The target is a GGDEF domain-containing protein from Pectobacterium aroidearum, and the sequence here may be just one domain of it. The binder is a nanobody.

Target sequence: MAIIDIDLFKNINDQYGHLAGDAVLKELAVLMRMSLRQEDLVARLGGEEFIILLKDISYQTAMMTIERIRKAIEQHTLEYDRQTLHFTISAGIAAYRSDLASVEDWIQLADANLYAAKRQGRNCVK

Starting nanobody: QVQLVESGGGLVQAGGSLRLSCAASGSTLEKYSVGWYRQAPGKQRELVAAILRYGSEIYADSVKGRFTLSRDNAKNTVYLQMNSLKPEDTAVYYCNVESGGNYWGQGTQVTVSS

Predicted starting complex, target first:
């Protein structure tokens, strides 16, 4: 699984307003869906957080997939209200392991890696 | 607009204990990852411990077994219990909240005398 968070989303809302923030959320969801297979799950966890479940692939393939999404977003230009918006994401990845006691433990691993990505400068996948 | 206020710092002898508090206003801490950082003079700020929004706890190797995080959601406060304090724990301790950006408190001084 991957947990994805929009970098500095508060700054976007503060500078451009909440409608611009909503436009960023919608564009992110579209870009992620376009980069994923039909069987892959994308869901919003909260205000600026998304979860991706990648089925039946290796950890290495999952990293490559999420890194491809990150790069596409980094290079993307969003037009909103005659302005050009740029944004990035940070992501944390955890492979499923049979020794995980629960889904909550699996989420906790991905979230710890997301926290590390943010601490290391954002705009990266861990 | 999250505002963070650290408290509980002070002067203590080596081997002593302190409990730091990070109280928030303007938003609930329950939904966020809360970290304790410290900065000694002339050094970069470093992570000490963090409690993540899904319940994971992270401790720096230098404090494992001595420092303990806890959260009181009713008081909107995160605590750092610091036991077996050493002179090298001397620093300004900062609370951090990660919520679409970084929010920092003003810090609380901890001084451990030998």
């Amino acid at each position: 699984m991957a947990i994805i968070d929009i970098d500095l989303f508060k700054n976007i809302n503060d500078q451009y307003g909440h409608l611009a923030g909503d436009a960023v959320l919608k564009e992110l969801a579209v870009l992620m869906r376009m980069s994923l297979r039909q069987e892959d799950l994308v869901a919003r966890l909260g205000g600026e957080e998304f979860i991706i479940l990648l089925k039946d692939i290796s950890y290495q393939t999952a990293m490559m997939t999420i890194e491809r999404i990150r790069k596409a977003i980094e290079q993307h230009t969003l037009e909103y209200d005659r302005q050009t918006l740029h944004f990035t994401i940070s992501a944390g990845i955890a492979a499923y392991r049979s020794d995980l006691a629960s889904v909550e433990d699996w989420i906790q691993l991905a979230d710890a890696n997301l926290y590390a990505a943010k601490r290391q400068g954002r705009n990266c996948v861990k | 607009q999250v505002q963070l206020v650290e408290s509980g710092g002070g002067l203590v002898q080596a081997g002593g204990s302190l409990r730091l508090s990070c109280a928030a206003s303007g938003s609930t801490l329950e939904k966020y990852s809360v970290g304790w950082y410290r900065q000694a003079p002339g050094k970069q700020r470093e992570l000490v411990a963090a409690i993540l929004r899904y319940g994971s706890e992270i401790y720096a190797d230098s404090v494992k077994g001595r420092f303990t995080l806890s959260r009181d959601n009713a008081k909107n406060t995160v605590y750092l219990q610091m036991n077996s304090l050493k002179p090298e724990d001397t620093a300004v301790y900062y609370c951090n909240v990660e919520s679409g950006g970084n929010y920092w408190g003003q810090g609380t001084q901890v001084t451990v005398s030998s």

The site includes a target helix bearing Gln108, Asp111, Tyr115 and Lys118, along with Lys10, Glu49 and Arg122. Residues are numbered sequentially along each chain, not by an antibody scheme.

Every structure and binding effect described here is computed, not measured. Each variant edits the template, meaning the best nanobody so far, and is compared with it.

## Variant 1: position 53

Binder Arg53, in CDR2, forms salt bridges with target Glu49 and Asp111 but lies near the positive Lys118. In which direction does arginine 53 to lysine push binding?

Prediction: Upward, so this becomes the template. Lysine keeps only the Glu49 bridge but no longer sits close to Lys118. Relief from that repulsion may outweigh the lost bridge.

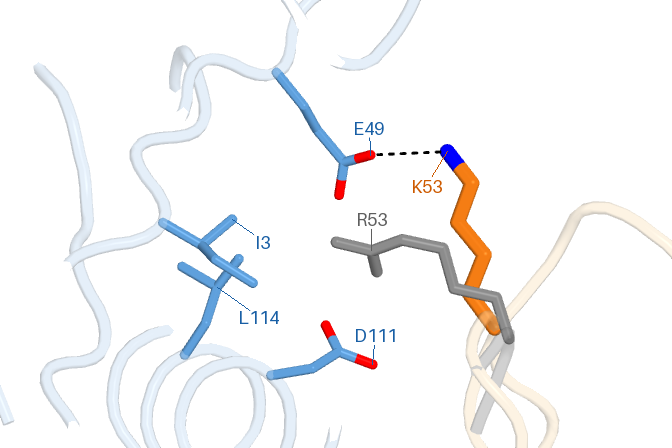
Arginine 53 to lysine near Glu49 and Asp111, with the old side chain gray, the new one orange and target residues blue. Dashes in these pictures mark polar contacts in a single prediction; the description keeps to bonds found in a majority of the models.

## Variant 2: position 52

Binder Leu52, in CDR2, rests against target Ala112 and Tyr115. Does leucine 52 to tryptophan make a stronger binder, a weaker one, or no change?

Prediction: A much weaker binder. No reliable pose emerges, perhaps because the double ring cannot fit where leucine meets the helix.

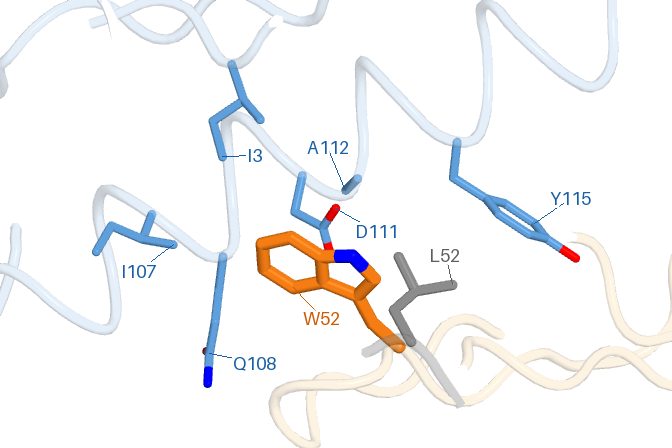
Leucine 52 to tryptophan, laid onto the template's pose, near target Ala112 and Tyr115.

## Variant 3: position 54

Binder Tyr54, in CDR2, packs against target Ile107 and Asp111 and hydrogen-bonds to Glu49, with a backbone bond to Gln108. Would tyrosine 54 to aspartate be expected to raise or lower binding?

Prediction: Lower it sharply, with no convincing pose. Losing the ring probably costs both its packing and its reach to Glu49.

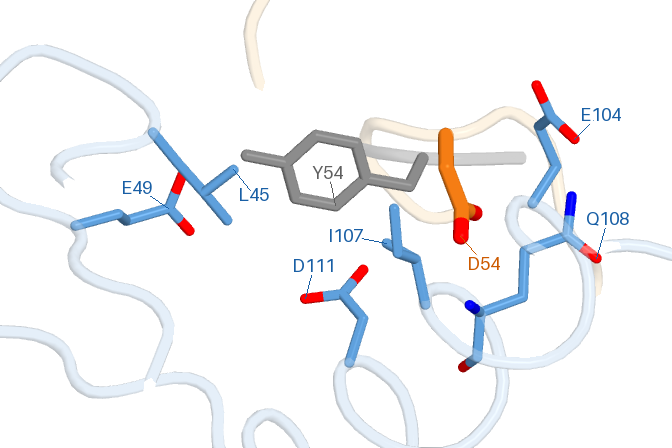
Tyrosine 54 to aspartate, laid onto the template's pose, near target Glu49, Ile107 and Asp111.

## Variant 4: position 50

Binder Ala50, in CDR2, sits against target Tyr115. Which way does alanine 50 to serine push binding?

Prediction: Downward. Serine keeps the contact and adds a hydrogen bond to Tyr115, but that may not repay the cost of drawing a hydroxyl out of water.

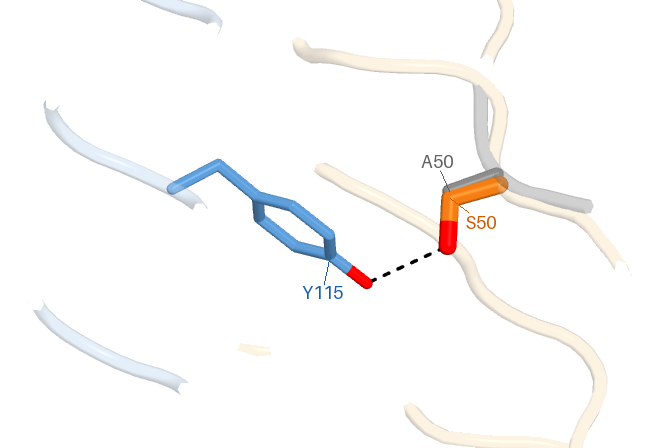
Alanine 50 to serine beside target Tyr115.

## Variant 5: positions 56 and 103

Binder Ser56, in CDR2, hydrogen-bonds to the backbone of target Gln108, while binder Tyr103, in CDR3, leans on target Lys10. Where does serine 56 to arginine with tyrosine 103 to arginine belong: stronger, weaker or unchanged?

Prediction: About unchanged, so the template stays. Arg56 trades the hydrogen bond for packing on Gln108, and Arg103 puts a positive charge near Lys10. The effects could be small or could cancel.

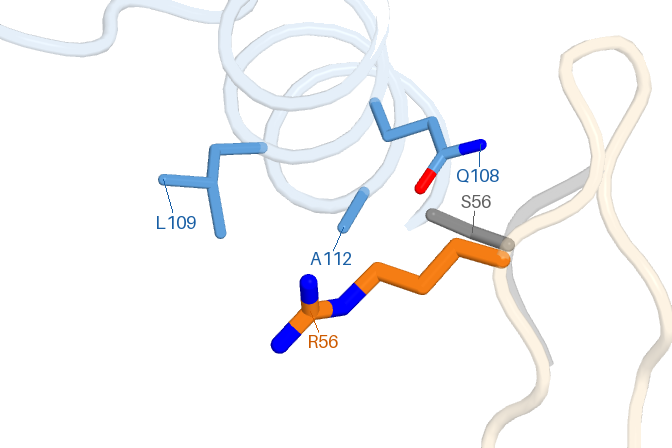
Serine 56 to arginine near target Gln108 and Ala112.

## Variant 6: position 98

Binder Glu98, in CDR3, forms salt bridges with target Lys118 and Arg122, though it also lies near Asp5. Should glutamate 98 to lysine raise or lower binding?

Prediction: Lower it greatly. The model finds no dependable pose, and reversing the charge presumably turns both attractions into repulsions.

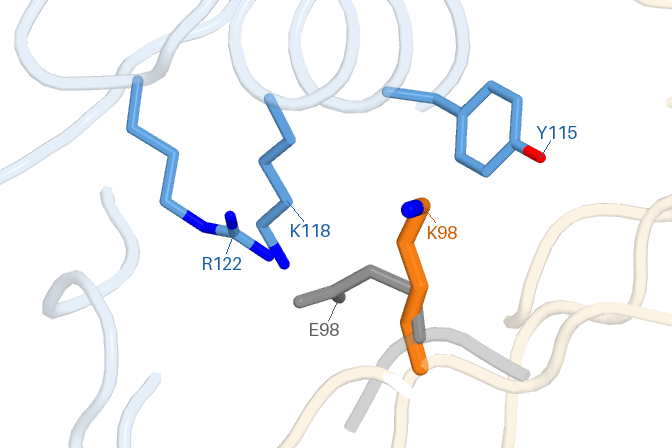
Glutamate 98 to lysine, laid onto the template's pose, near target Lys118 and Arg122.

## Variant 7: position 35

Binder Gly35, in CDR1, only grazes target Tyr115. In which direction does glycine 35 to asparagine move binding?

Prediction: Downward. Asn35 hydrogen-bonds to Tyr115, but binder Tyr37 switches its own bond from Tyr115 to target Arg119. Binder Glu98 gains a bridge to Arg119, while Leu47 loses its packing there. The rearrangement suggests little room for a side chain.

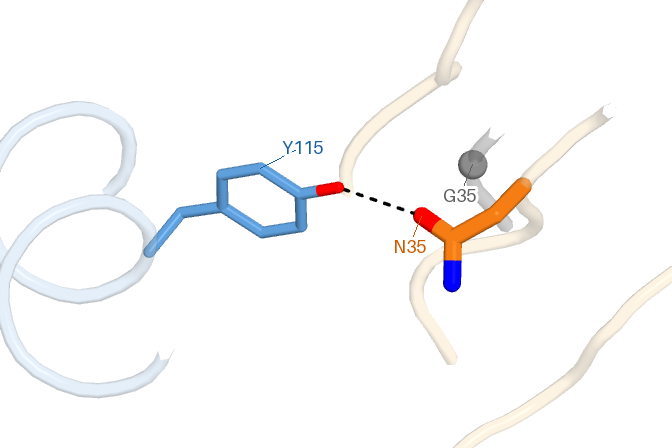
Glycine 35 to asparagine beside target Tyr115.

## Variant 8: positions 55 and 96

Binder Gly55, in CDR2, brushes target Gln108, and binder Asn96, in CDR3, brushes Tyr115. Does glycine 55 to asparagine with asparagine 96 to leucine give a stronger, weaker or unchanged binder?

Prediction: A far weaker one. Asn55 still hardly meets Gln108, and Leu96 makes no lasting contact. Binder Ser56 swaps its hydrogen bond for packing, and binder Asn102 gains a bond to target Arg122. These shifts do not explain so large a drop, and neither edit can be singled out.

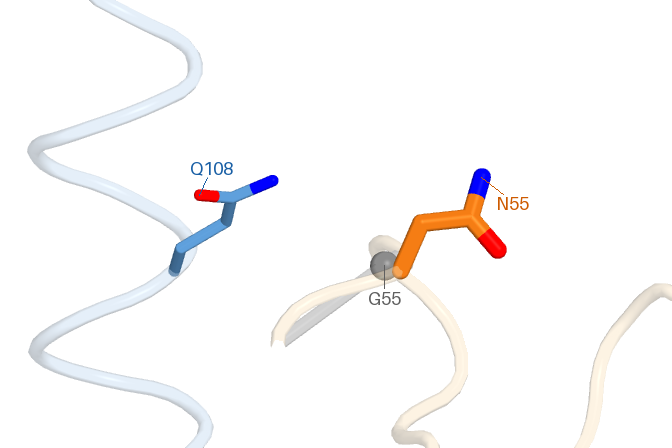
Glycine 55 to asparagine near target Gln108.

## Variant 9: position 54

Binder Tyr54 touches target Glu49, Ile107, Gln108 and Asp111. Is tyrosine 54 to asparagine likely to raise or lower binding?

Prediction: Lower it steeply, without a trustworthy pose. Neutral asparagine fares like aspartate, which points to the missing tyrosine more than to the added charge.

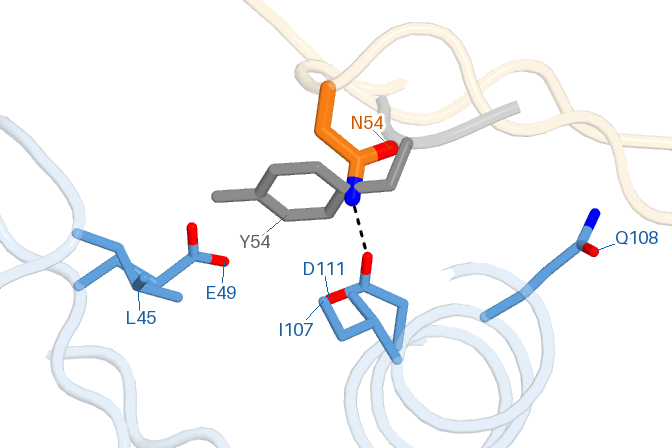
Tyrosine 54 to asparagine near target Glu49, Ile107 and Asp111.

## Variant 10: positions 52 and 103

Binder Leu52 packs against target Ala112 and Tyr115, and binder Tyr103 against Lys10. Which way does leucine 52 to isoleucine with tyrosine 103 to tryptophan push binding?

Prediction: Far downward, and no clear pose is found. Position 52 may need leucine's particular shape, which would fit variant 2, but Trp103 could also be responsible.

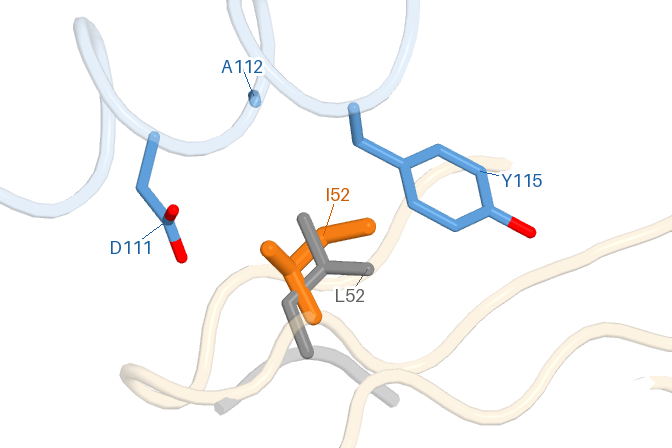
Leucine 52 to isoleucine near target Asp111, Ala112 and Tyr115.

## Variant 11: positions 33 and 58

Binder Ser33, in CDR1, and Ile58, in CDR2, both contact target Tyr115. Is serine 33 to aspartate with isoleucine 58 to leucine stronger, weaker or unchanged?

Prediction: Essentially unchanged, and neither edit is kept. Both new residues still meet Tyr115. Asp33 lies near the like charge of target Asp111, a cost perhaps offset as binder Leu52 gains packing on Asp111 and Lys53 a salt bridge to it.

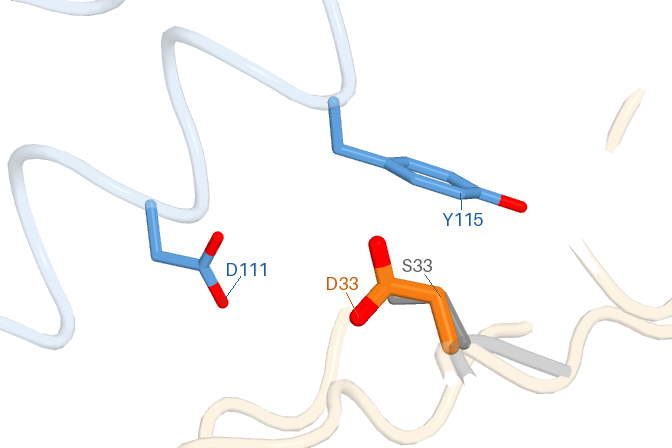
Serine 33 to aspartate near target Asp111 and Tyr115.

## Variant 12: positions 56 and 102

Binder Ser56 hydrogen-bonds to target Gln108's backbone, while binder Asn102, in CDR3, scarcely reaches target Arg122. Would serine 56 to alanine with asparagine 102 to aspartate be expected to raise or lower binding?

Prediction: Raise it, and both edits join the template. Asp102 forms a salt bridge with Arg122, Ala56 packs against Gln108, and binder Leu52 gains contact with target Asp111. The new charge pair is a plausible cause, but neither edit is tested alone.

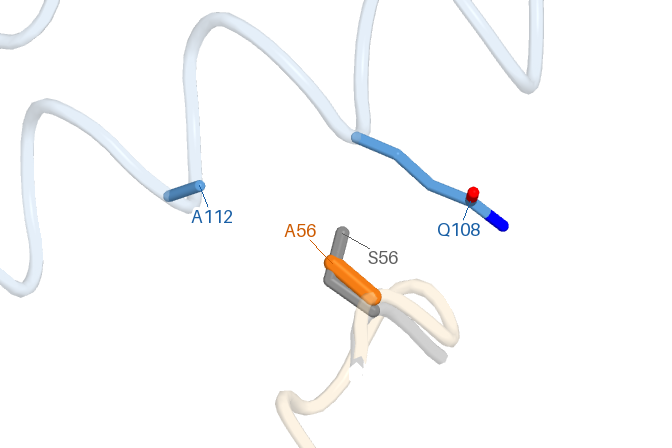
Serine 56 to alanine near target Gln108 and Ala112.

## Variant 13: positions 33 and 35

Binder Ser33 rests on target Tyr115, which binder Gly35 just skims. In which direction does serine 33 to proline with glycine 35 to leucine push binding?

Prediction: Steeply downward, with no credible pose. Proline may distort the backbone, leucine may crowd Tyr115, or both.

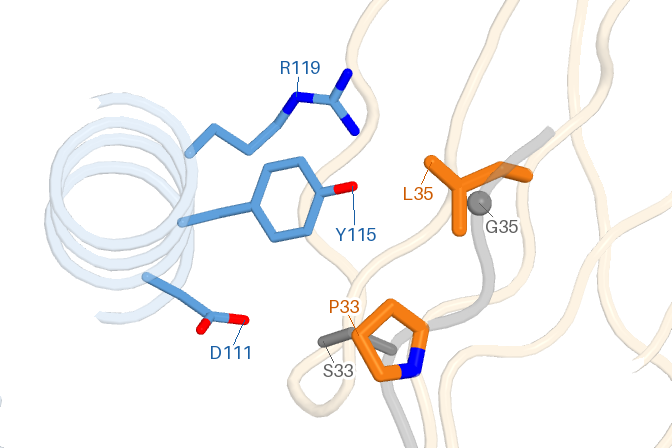
Serine 33 to proline and glycine 35 to leucine near target Asp111, Tyr115 and Arg119.

## Variant 14: position 33

Binder Ser33 contacts only target Tyr115. Does serine 33 to tyrosine make a stronger binder, a weaker one, or no change?

Prediction: A stronger binder, and the new template. Tyr33 packs against target Asp111, Tyr115 and Lys118 and hydrogen-bonds to Asp111. Binder Lys53 gains a salt bridge with target Asp5, though binder Leu47 and Ile58 lose touch with Tyr115. The ring likely covers helix surface that serine cannot reach.

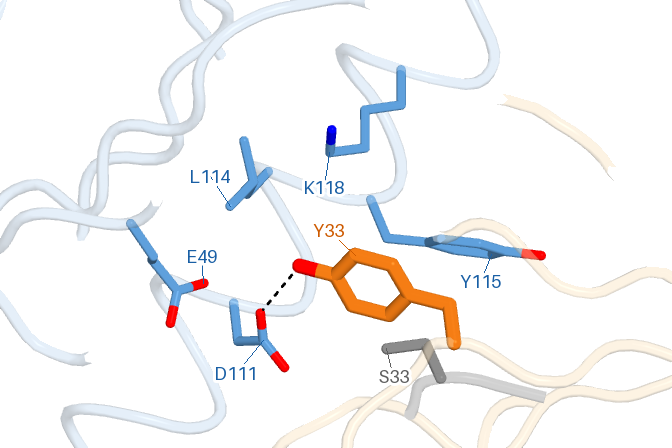
Serine 33 to tyrosine near target Asp111, Tyr115 and Lys118.

## Variant 15: position 100

Binder Gly100, in CDR3, uses its backbone to hydrogen-bond with target Glu48 and the backbone of Phe9 and Lys10. Should glycine 100 to tyrosine raise or lower binding?

Prediction: Lower it. Tyrosine packs against Lys10, but those hydrogen bonds vanish. A side chain probably prevents the close approach they need.

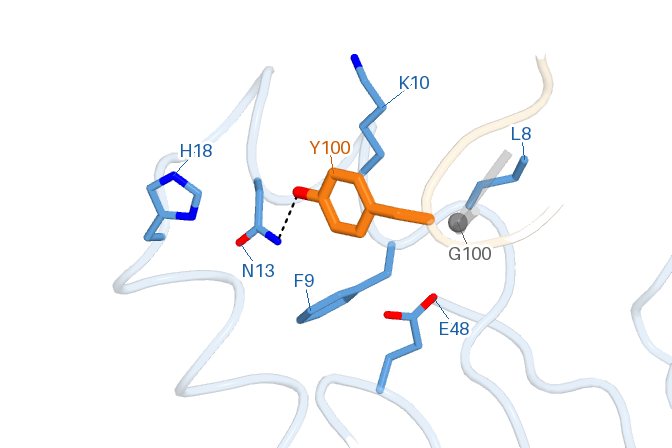
Glycine 100 to tyrosine near target Phe9, Lys10 and Glu48.

## Variant 16: position 100

Binder Gly100 bonds through its backbone to target Phe9, Lys10 and Glu48. Which way does glycine 100 to valine move binding?

Prediction: Downward. Valine packs against Lys10 and Glu48 but also forfeits the hydrogen bonds, and binder Tyr54 loses packing on target Glu49. Even this smaller side chain seems to be in the way.

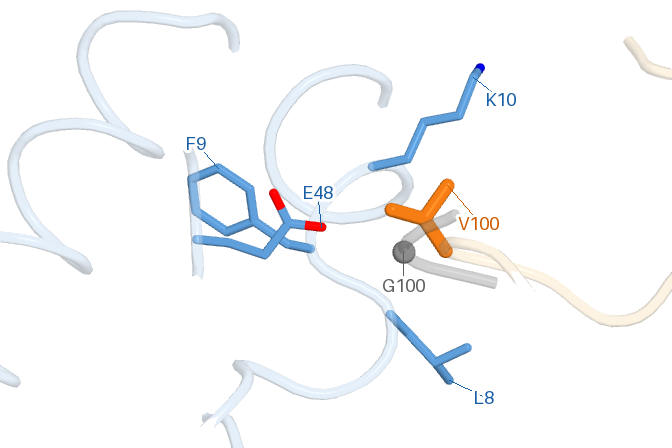
Glycine 100 to valine near target Phe9, Lys10 and Glu48.

## Variant 17: position 35

Binder Gly35 lies at the edge of contact with target Tyr115. Is glycine 35 to tryptophan stronger, weaker or unchanged?

Prediction: Much weaker, with no reliable pose. Every replacement tried here comes in a poorer variant, which suggests that Tyr115 needs the space glycine leaves.

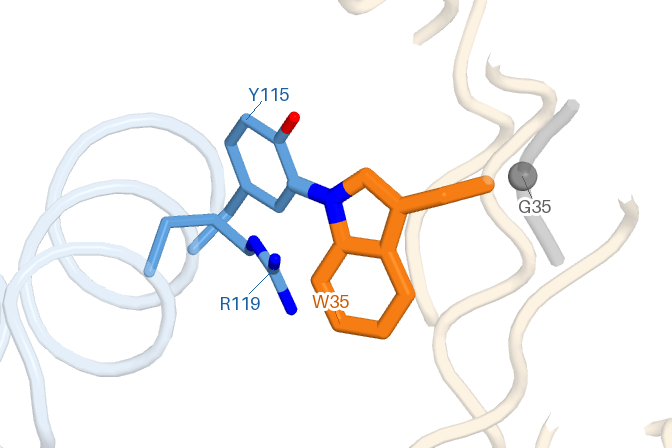
Glycine 35 to tryptophan near target Tyr115 and Arg119.

## What this target wants

The best design is variant 14, carrying serine 33 to tyrosine, arginine 53 to lysine, serine 56 to alanine and asparagine 102 to aspartate. It is predicted to bind far better than the start, with moderate confidence in the modelled interface.

Final nanobody: QVQLVESGGGLVQAGGSLRLSCAASGSTLEKYYVGWYRQAPGKQRELVAAILKYGAEIYADSVKGRFTLSRDNAKNTVYLQMNSLKPEDTAVYYCNVESGGDYWGQGTQVTVSS

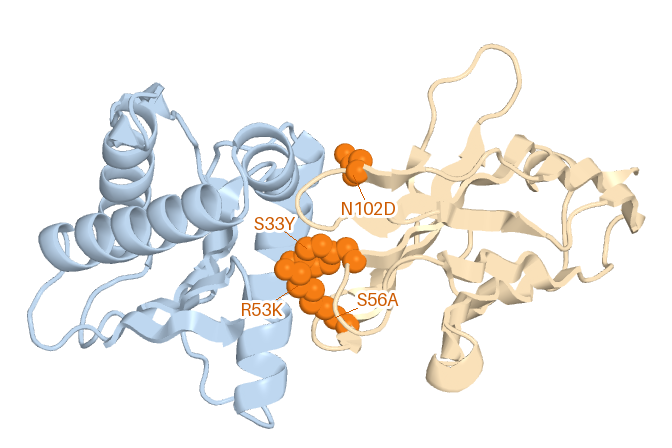
The final complex, with the target pale blue, the binder pale orange and the side chains that differ from the start as orange spheres.

The predictions favor a binder that covers the target helix from Ile107 to Lys118 with Tyr33, Leu52 and Tyr54, the tyrosines supplying both packing and hydrogen bonds. Around target Tyr115, they favor leaving binder Gly35 and Ala50 small.

They also favor matched charges: lysine at binder position 53 facing target Asp5 and Glu49, and acids at 98 and 102 facing target Lys118 and Arg122, although Asp102 is supported only together with Ala56. Binder Gly100 lets the backbone bond to target Phe9, Lys10 and Glu48.

The changes to avoid, on these predictions, are side chains at 35 or 100, a hydroxyl at 50, extra bulk at 52, short polar residues at 54 and a positive charge at 98.